Mutations in a minibinder against a sulfurtransferase

The target is a sulfurtransferase from Planctomycetota.

Target sequence: MFSASIVCAGCGQNKFEKEVETEKNAVTFARQVVSGGYELVTTEELKKLVDDKAAFLLVDTMPADDFAREHIAGAVNFPLPKEDMPEWDAKQTGDKTTEDFAKLLGEDKSRLIVFYCGFTACGRSHNGAMWAKKLGYTNAKRQPGGIFAWKGAGFPLDASK

Starting binder sequence: QPSSSGSSGSMHDDILDEFRKALRIGNEEDVILYLEMAIEMKMSSKDLDYMRRALAEFRARRQ

Predicted starting complex, target first:
């Protein structure tokens, strides 16, 4: 149906130019992680946590309608903006506060919490993990590939009723 | 309509935003990536037509 051939006959980039783009994306992501102060988990590591029914909190940072349509089993939803939110802005969080966020994350500041959103470039989960760290949660992690990587690995998704 | 969701948008909007950013930056690999994601997510034909035309124009300008 859709054919890469729409675009194949004249891709227009040589391999040296492509490497500049690859580097830019990698550096941008690495800087984001460093600035957020959180750790990372892969899709496979997260799957193991879910399968093992490990004691952890899984937070889906996608908009509520997307969460209702599909999410990783056991996730709770707290929508966050995709643009970097270095200062908490209630307008970008549906009038939620950091107190609302802390209430979701719980009283145990050392519990494992994993944040995800749609795909690696999606900043919603970065904001989640970064703000958990800002609020003193010491074991906040991000699964960057989100729903897309979960689907790409062939793993099942739940829906809300 | 009571919703705890703010004005955060949607998965489809997120894909379109990244596609447009890739166009502005001039990152053809990402332009193609997000079009492919849009197809996989079964975005509307209106969105897909826009994205296909935008990619074609992007390539024509870069020669």
């Amino acid at each position: 149906m859709f054919s890469a051939s729409i675009v194949c006959a004249g891709c227009g980039q040589n391999k040296f130019e492509k490497e500049v783009e690859t580097e830019k994306n990698a550096v941008t992501f690495a800087r984001q992680v460093v600035s957020g102060g959180y750790e990372l988990v892969t899709t496979e590591e997260l799957k193991k946590l879910v399968d093992d029914k490990a004691a952890f909190l899984l937070v889906d940072t996608m908009p509520a309608d997307d969460f209702a349509r599909e999410h990783i089993a056991g996730a709770v939803n707290f929508p966050l903006p995709k643009e970097d939110m270095p200062e908490w802005d209630a307008k970008q969080t549906g009038d939620k506060t950091t107190e609302d966020f802390a209430k979701l994350l719980g009283e145990d500041k050392s519990r494992l919490i994993v944040f995800y959103c749609g795909f690696t470039a999606c900043g919603r989960s970065h904001n989640g993990a970064m703000w958990a760290k800002k609020l003193g949660y010491t074991n906040a992690k991000r699964q960057p590939g989100g729903i897309f990587a979960w689907k790409g690995a062939g793993f099942p998704l739940d829906a809300s009723k | 309509q009571p919703s705890s969701s703010g004005s955060s948008g949607s998965m489809h909007d997120d894909i379109l935003d990244e596609f447009r950013k890739a166009l502005r930056i001039g990152n053809e690999e990402d332009v193609i990536l997000y079009l492919e994601m849009a197809i996989e997510m079964k975005m509307s034909s209106k969105d897909l037509d826009y994205m296909r035309r935008a990619l074609a124009e992007f390539r024509a300008r870069r020669q």

All structures and binding outcomes here are computed predictions, not laboratory measurements.

Problem. The starting binder is the first template, the best design so far on which a mutant is built. What do E18D in its first helix and Y34A in its second do together?

Solution. The modelled interface deteriorates sharply. In the template, binder Glu18 and Tyr34 both rest against target Phe119, and Glu18 also meets target Ala121. The mutant cannot be placed reliably on the target. Shortening both side chains probably uncovers Phe119, though neither mutation can be blamed alone.

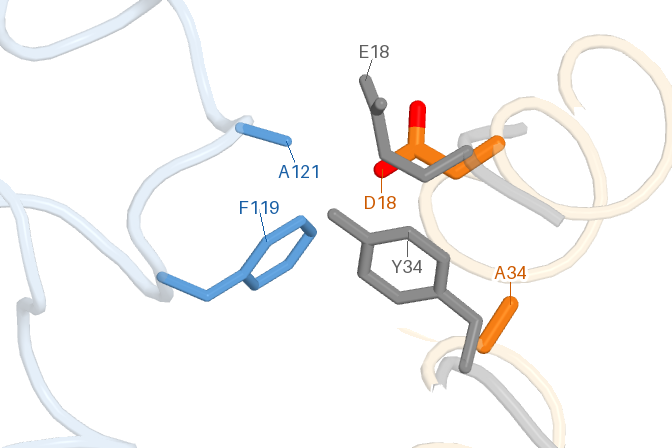
E18D and Y34A are shown near target Phe119 and Ala121, with old side chains gray, new ones orange and target residues blue. Only one of the repeated predictions is pictured each time, with dashes for its possible hydrogen bonds; some don't hold up in repeat predictions, and the text doesn't count them.

Problem. What happens with N27W, in a loop of the binder?

Solution. This mutation makes the modelled interface deteriorate. Binder Asn27 only grazes target Glu21, whereas tryptophan lies against target Lys18, Glu21 and Thr22. The binder shifts, and its Asp14 gains a salt bridge to target Lys82. Accommodating the large ring may cost more than these contacts return.

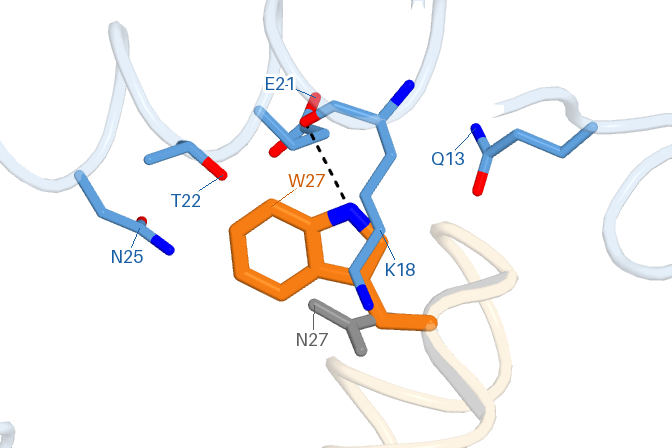
N27W is shown near target Lys18, Glu21 and Thr22, with the old binder laid onto the new pose.

Problem. How does the binder fare with M37F in its second helix and R62V in its third?

Solution. The modelled interface improves, and this mutant becomes the template. Binder Phe37 contacts target Phe148, as methionine did, while neither residue at binder position 62 touches the target consistently. The pose changes, and binder Met11 leaves target Ile147. Packing between aromatic rings is a plausible source of the gain, but the mutations are not tested separately.

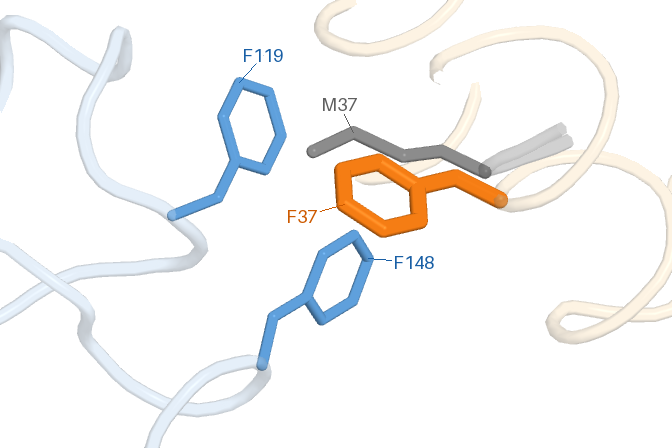
M37F is shown with target Phe119 and Phe148.

Problem. What follows from pairing S10Q, in the loop before the binder's first helix, with Y34L?

Solution. The modelled interface deteriorates greatly. In the template, binder Ser10 brushes target Pro63, Asp66 and Arg124, and binder Tyr34 sits against target Phe119. The mutant has no dependable pose. Both mutants lacking the ring at position 34 behave this way, which suggests that it matters, although each carries another mutation.

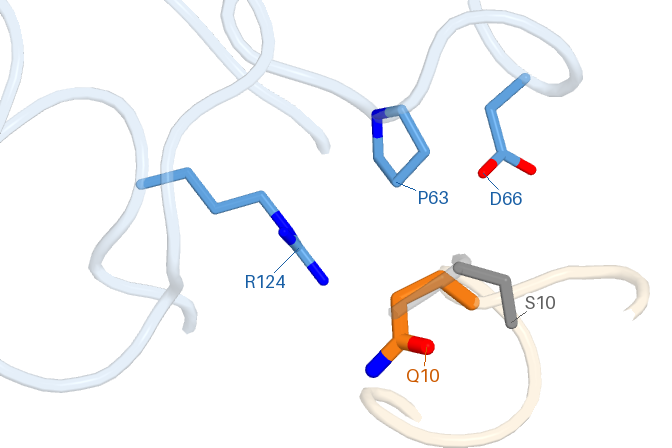
S10Q is shown with target Pro63, Asp66 and Arg124.

Problem. What is the effect of I25L in the binder's first helix?

Solution. The modelled interface is essentially unchanged, so the template keeps Ile25. Leucine loses the isoleucine's contact with target Glu21. Elsewhere, binder Ser8 gains a backbone hydrogen bond to target Arg124, and binder Ile15 meets target Phe119. The lost contact may be minor, or these gains may offset it.

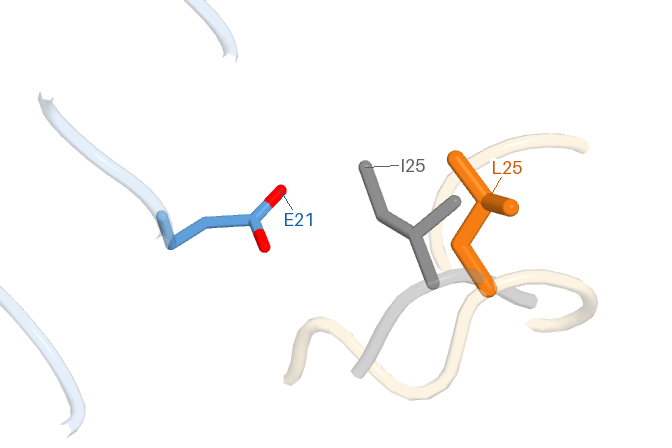
I25L is shown beside target Glu21.

Problem. How does the binder respond to S10R on its own?

Solution. Its modelled interface deteriorates. Arginine, like serine, only skims target Pro63, Asp66 and Arg124, but the binder moves. Its Gly9 gains a backbone hydrogen bond to target Arg124, its Ile15 meets target Phe119, and its Asp17 approaches the similarly charged target Glu83. That repulsion, or an added positive charge near Arg124, may outweigh the gains.

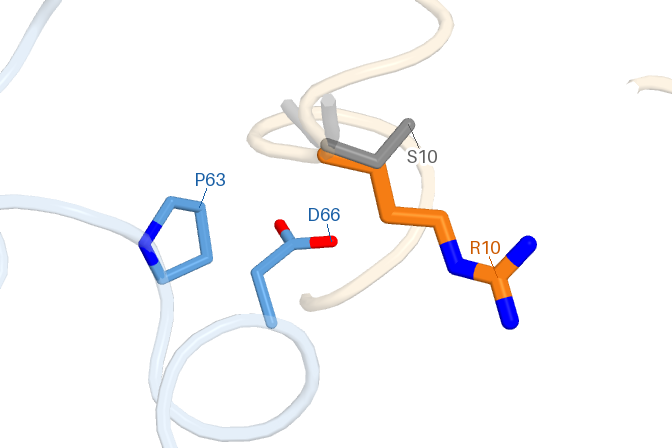
S10R is shown with target Pro63 and Asp66.

Problem. H12E and N27D add acids to the binder's first helix and the loop after it. What is the result?

Solution. The modelled interface holds level, and neither mutation is kept. Binder His12 has no lasting contact, whereas Glu12 forms a salt bridge with target Arg69 but lies near the negative target Asp66. Binder Asp27 trades a faint contact with target Glu21 for a salt bridge to target Lys18. Repulsion and the cost of stripping water from charges may cancel the attraction.

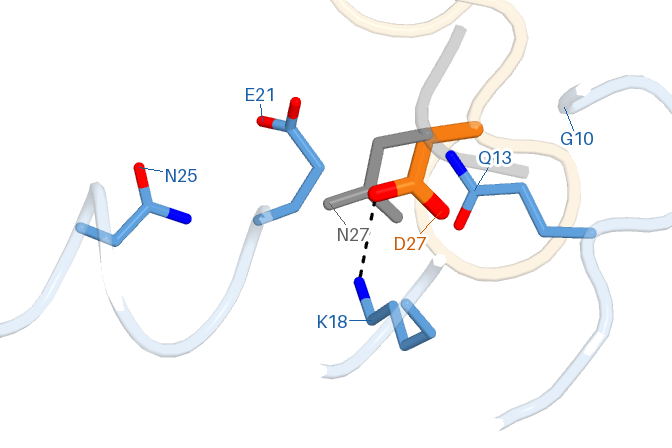
N27D is shown with target Gln13, Lys18 and Glu21.

Problem. What does D14L, in the binder's first helix, do?

Solution. It causes a large deterioration of the modelled interface. Binder Asp14 touches target Phe119 and forms a salt bridge with target Arg124. Leucine contacts target Lys82, Phe119 and Cys122 but cannot pair with a charge. As the pose changes, binder Met11 exchanges target Asp66, Gly118 and Phe148 for Pro63, Cys122 and Arg124. The salt bridge seems to help position the helix.

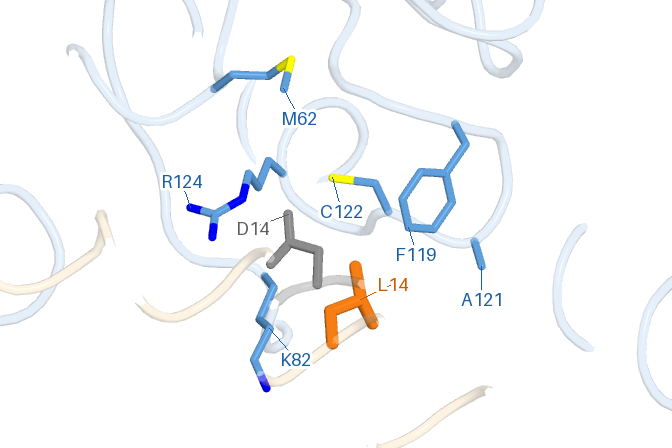
D14L is shown among target Lys82, Phe119, Cys122 and Arg124.

Problem. M41E puts an acid into the binder's second helix. How does this mutant compare?

Solution. The modelled interface improves, and M41E joins the template. Binder Glu41 retains the methionine's contact with target Phe148 and adds salt bridges to target Arg69 and Lys151. Binder Ile15 and Phe37 also gain contact with target Phe119. Glutamate probably suits this site because its carbon stem can lie against a ring while its tip reaches positive charges, despite the nearby target Glu70.

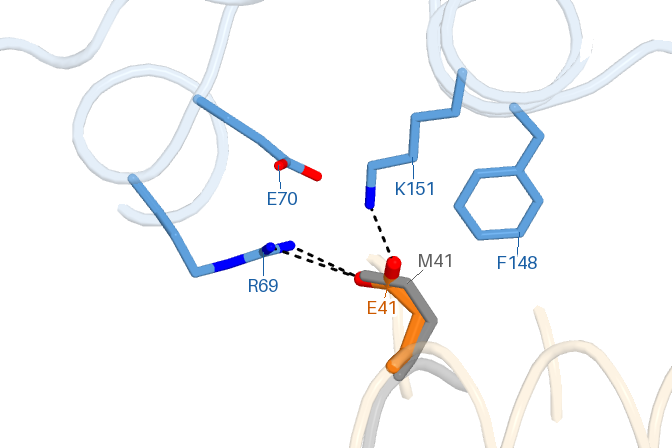
M41E is shown with target Arg69, Glu70, Phe148 and Lys151.

Problem. What comes of D17W in the binder's first helix?

Solution. There is no appreciable change in the modelled interface, and the template stands. The salt bridge from binder Asp17 to target Lys82 gives way to tryptophan packing against target Lys82 and Glu83, while binder Ile15 loses target Phe119. The new packing appears to roughly repay the losses.

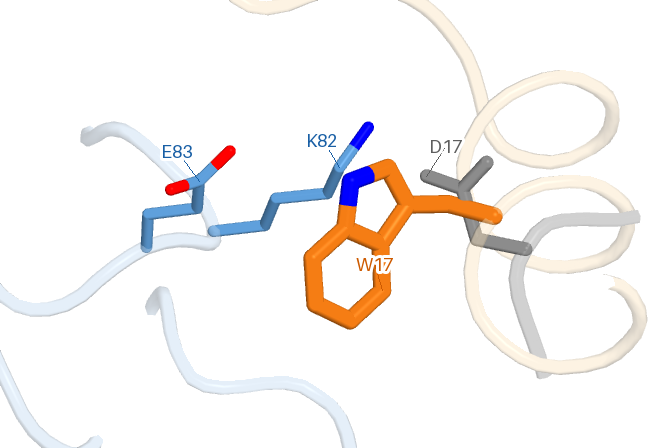
D17W is shown with target Lys82 and Glu83.

Problem. What happens when the binder receives D14A?

Solution. The modelled interface deteriorates severely. Alanine still touches target Lys82 and Phe119, but the salt bridge to target Arg124 disappears and the binder shifts. Since small alanine and bulkier leucine both do so poorly, the missing carboxylate is a likelier cause than crowding.

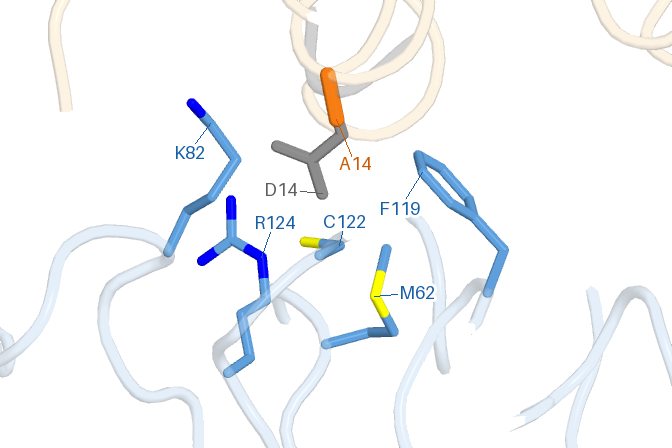
D14A is shown with target Lys82, Phe119 and Arg124.

Problem. How does M11L, at the start of the binder's first helix, compare with the template?

Solution. The modelled interface comes out about even, and Met11 stays. Leucine preserves the contacts with target Met62, Phe119 and Phe148 and the backbone hydrogen bond to target Asp66, giving up only target Gly118. This hydrophobic site seems to accept either side chain.

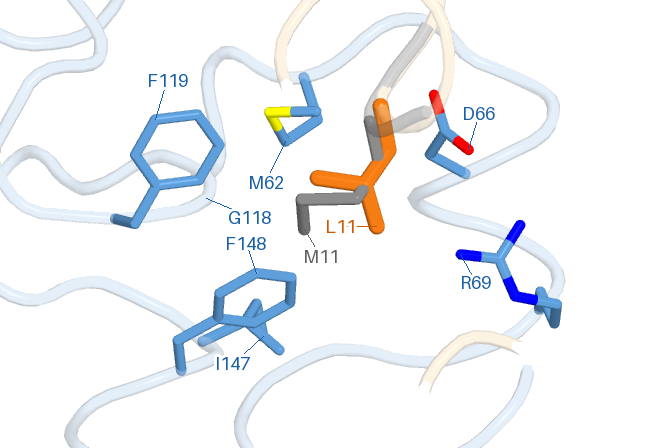
M11L is shown among target Met62, Asp66, Gly118, Phe119 and Phe148.

Problem. What does Y34W do in the binder's second helix?

Solution. It improves the modelled interface and is carried into the template. Binder Tyr34 contacts target Phe119, whereas Trp34 reaches target Phe148 as well. The broader ring probably helps by spanning this loop residue and this helix residue at once. Binder Asp14 also gains a salt bridge to target Lys82, and binder Asn27 a hydrogen bond to target Glu21. The gain comes even though binder Asp30 nears that same acid, binder Ile15 and Phe37 leave Phe119, and binder Glu18 leaves target Ala121.

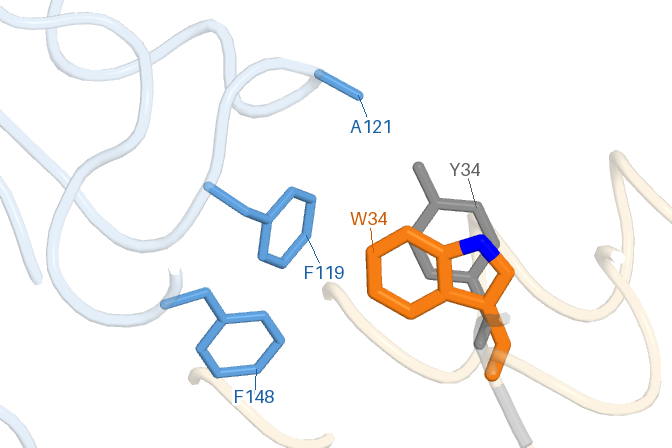
Y34W is shown with target Phe119, Ala121 and Phe148.

Problem. I25V shortens a side chain in the binder's first helix. What follows?

Solution. The modelled interface neither improves nor deteriorates, so the template is retained. Binder Ile25 leans on target Glu21, while Val25 instead makes a backbone hydrogen bond to target Gln13. The two arrangements appear to be of similar worth.

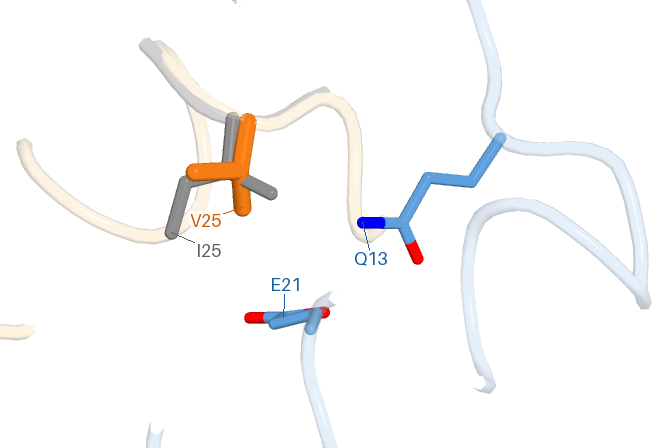
I25V is shown with target Gln13 and Glu21.

Problem. What is the effect of V62A in the binder's third helix?

Solution. The modelled interface stays much as it was, and Val62 remains. In the current template, binder Val62 and Phe58 both touch target Cys11, and in the mutant both contacts vanish. This patch therefore seems to contribute little.

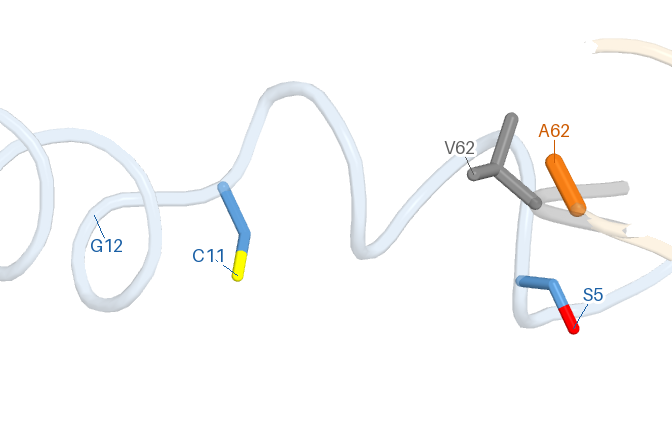
V62A is shown with target Ser5, Cys11 and Gly12.

Problem. D17R reverses a charge on the binder. How does the mutant fare?

Solution. Here the modelled interface deteriorates. Binder Asp17 pairs with target Lys82, whereas arginine pairs with target Glu83 and lies along the lysine. Neutral tryptophan gave up the original salt bridge without harm, so the likely trouble is a positive charge beside Lys82.

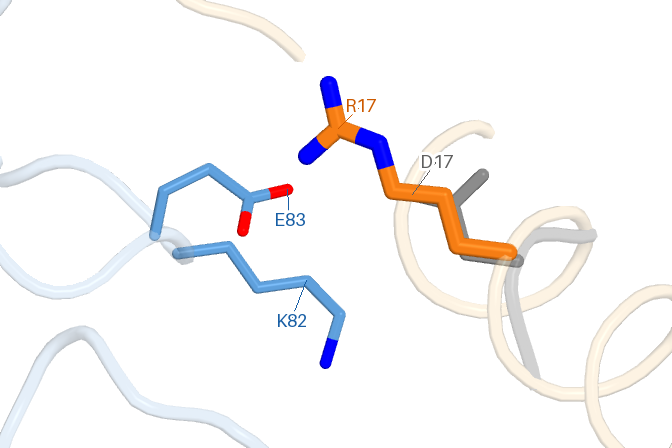
D17R is shown with target Lys82 and Glu83.

Problem. What happens when D14Q replaces a binder acid with an amide?

Solution. The modelled interface deteriorates. Binder Asp14 now forms salt bridges with target Lys82 and Arg124. Glutamine touches target Lys82 and Phe119 and hydrogen bonds to Arg124, but a neutral group probably replaces the charge pairing only in part.

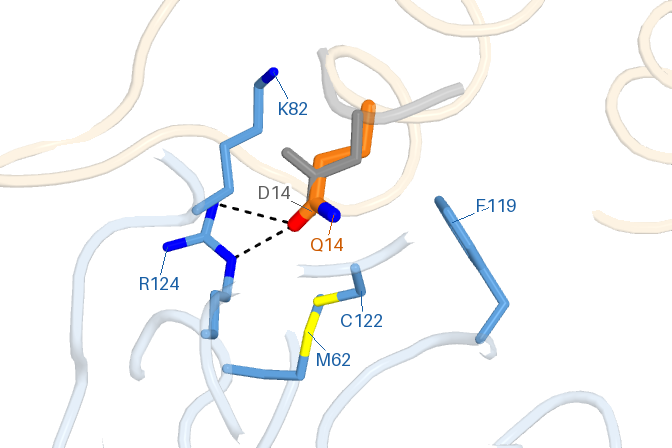
D14Q is shown with target Lys82, Phe119 and Arg124.

Problem. How does the binder respond to I25A?

Solution. Its modelled interface is about as good as before, and the template keeps Ile25. The isoleucine's packing against target Glu21 dwindles to glancing contact with target Gln13 and Glu21. Taken with leucine and valine, alanine suggests that this position needs little bulk.

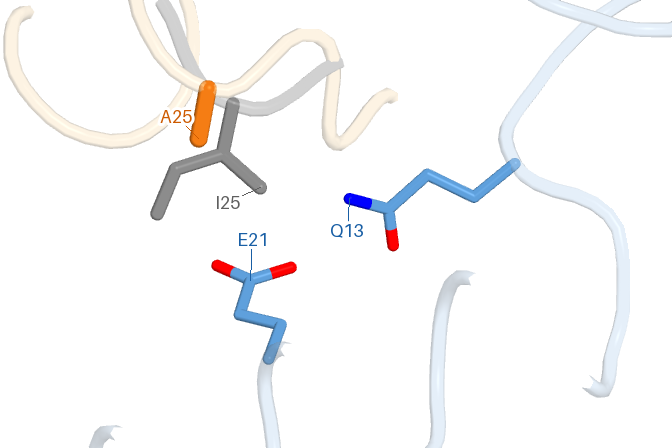
I25A is shown with target Gln13 and Glu21.

Problem. D14E lengthens a binder side chain and keeps its charge. What is the result?

Solution. The result is a deterioration of the modelled interface. Glutamate retains the contact with target Phe119 and the salt bridge to target Arg124, but touches target Lys82 without pairing with it. The shorter aspartate apparently places its charge better between the two basic residues.

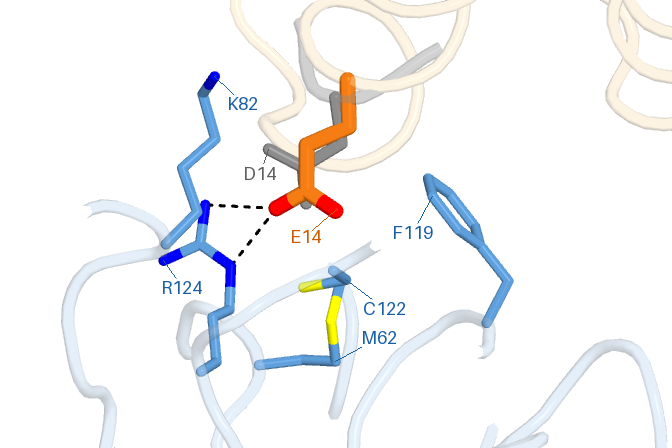
D14E is shown with target Lys82, Phe119 and Arg124.

The best design overall carries Y34W, M37F, M41E and R62V. Its modelled interface is greatly improved over that of the starting binder and is predicted with confidence.

Final binder sequence: QPSSSGSSGSMHDDILDEFRKALRIGNEEDVILWLEFAIEEKMSSKDLDYMRRALAEFRARVQ

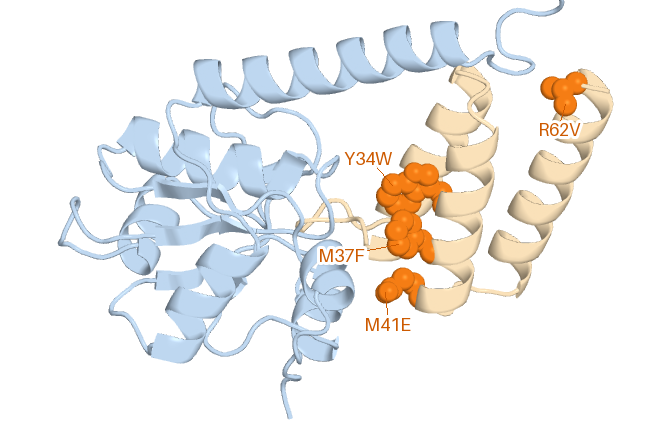
The whole final complex is shown with the target pale blue, the binder pale orange and the side chains that differ from the start as orange spheres.

The predictions favor a binder that covers target Phe119 and Phe148 with hydrophobic side chains. Tryptophan at binder position 34 reaches both rings, and methionine or leucine serves at position 11. Phenylalanine at position 37 appears to suit Phe148, although its gain is seen only together with R62V.

Around these rings, the predictions favor well-placed acids on the binder. Aspartate at position 14 pairs with target Lys82 and Arg124 and outperforms every replacement tried, while glutamate at position 41 pairs with target Arg69 and Lys151. Binder positions 25 and 62 tolerate smaller side chains, and position 17 accepts aspartate or tryptophan.

The binder changes to avoid, by these predictions, are a nonpolar residue at position 14 and probably the loss of the aromatic ring at position 34. Smaller penalties come with glutamine or glutamate at 14, arginine at 10 or 17, and tryptophan at 27. Extra contacts or salt bridges alone do not ensure stronger predicted binding, which seems to depend on the neighboring charges and on how the whole binder sits.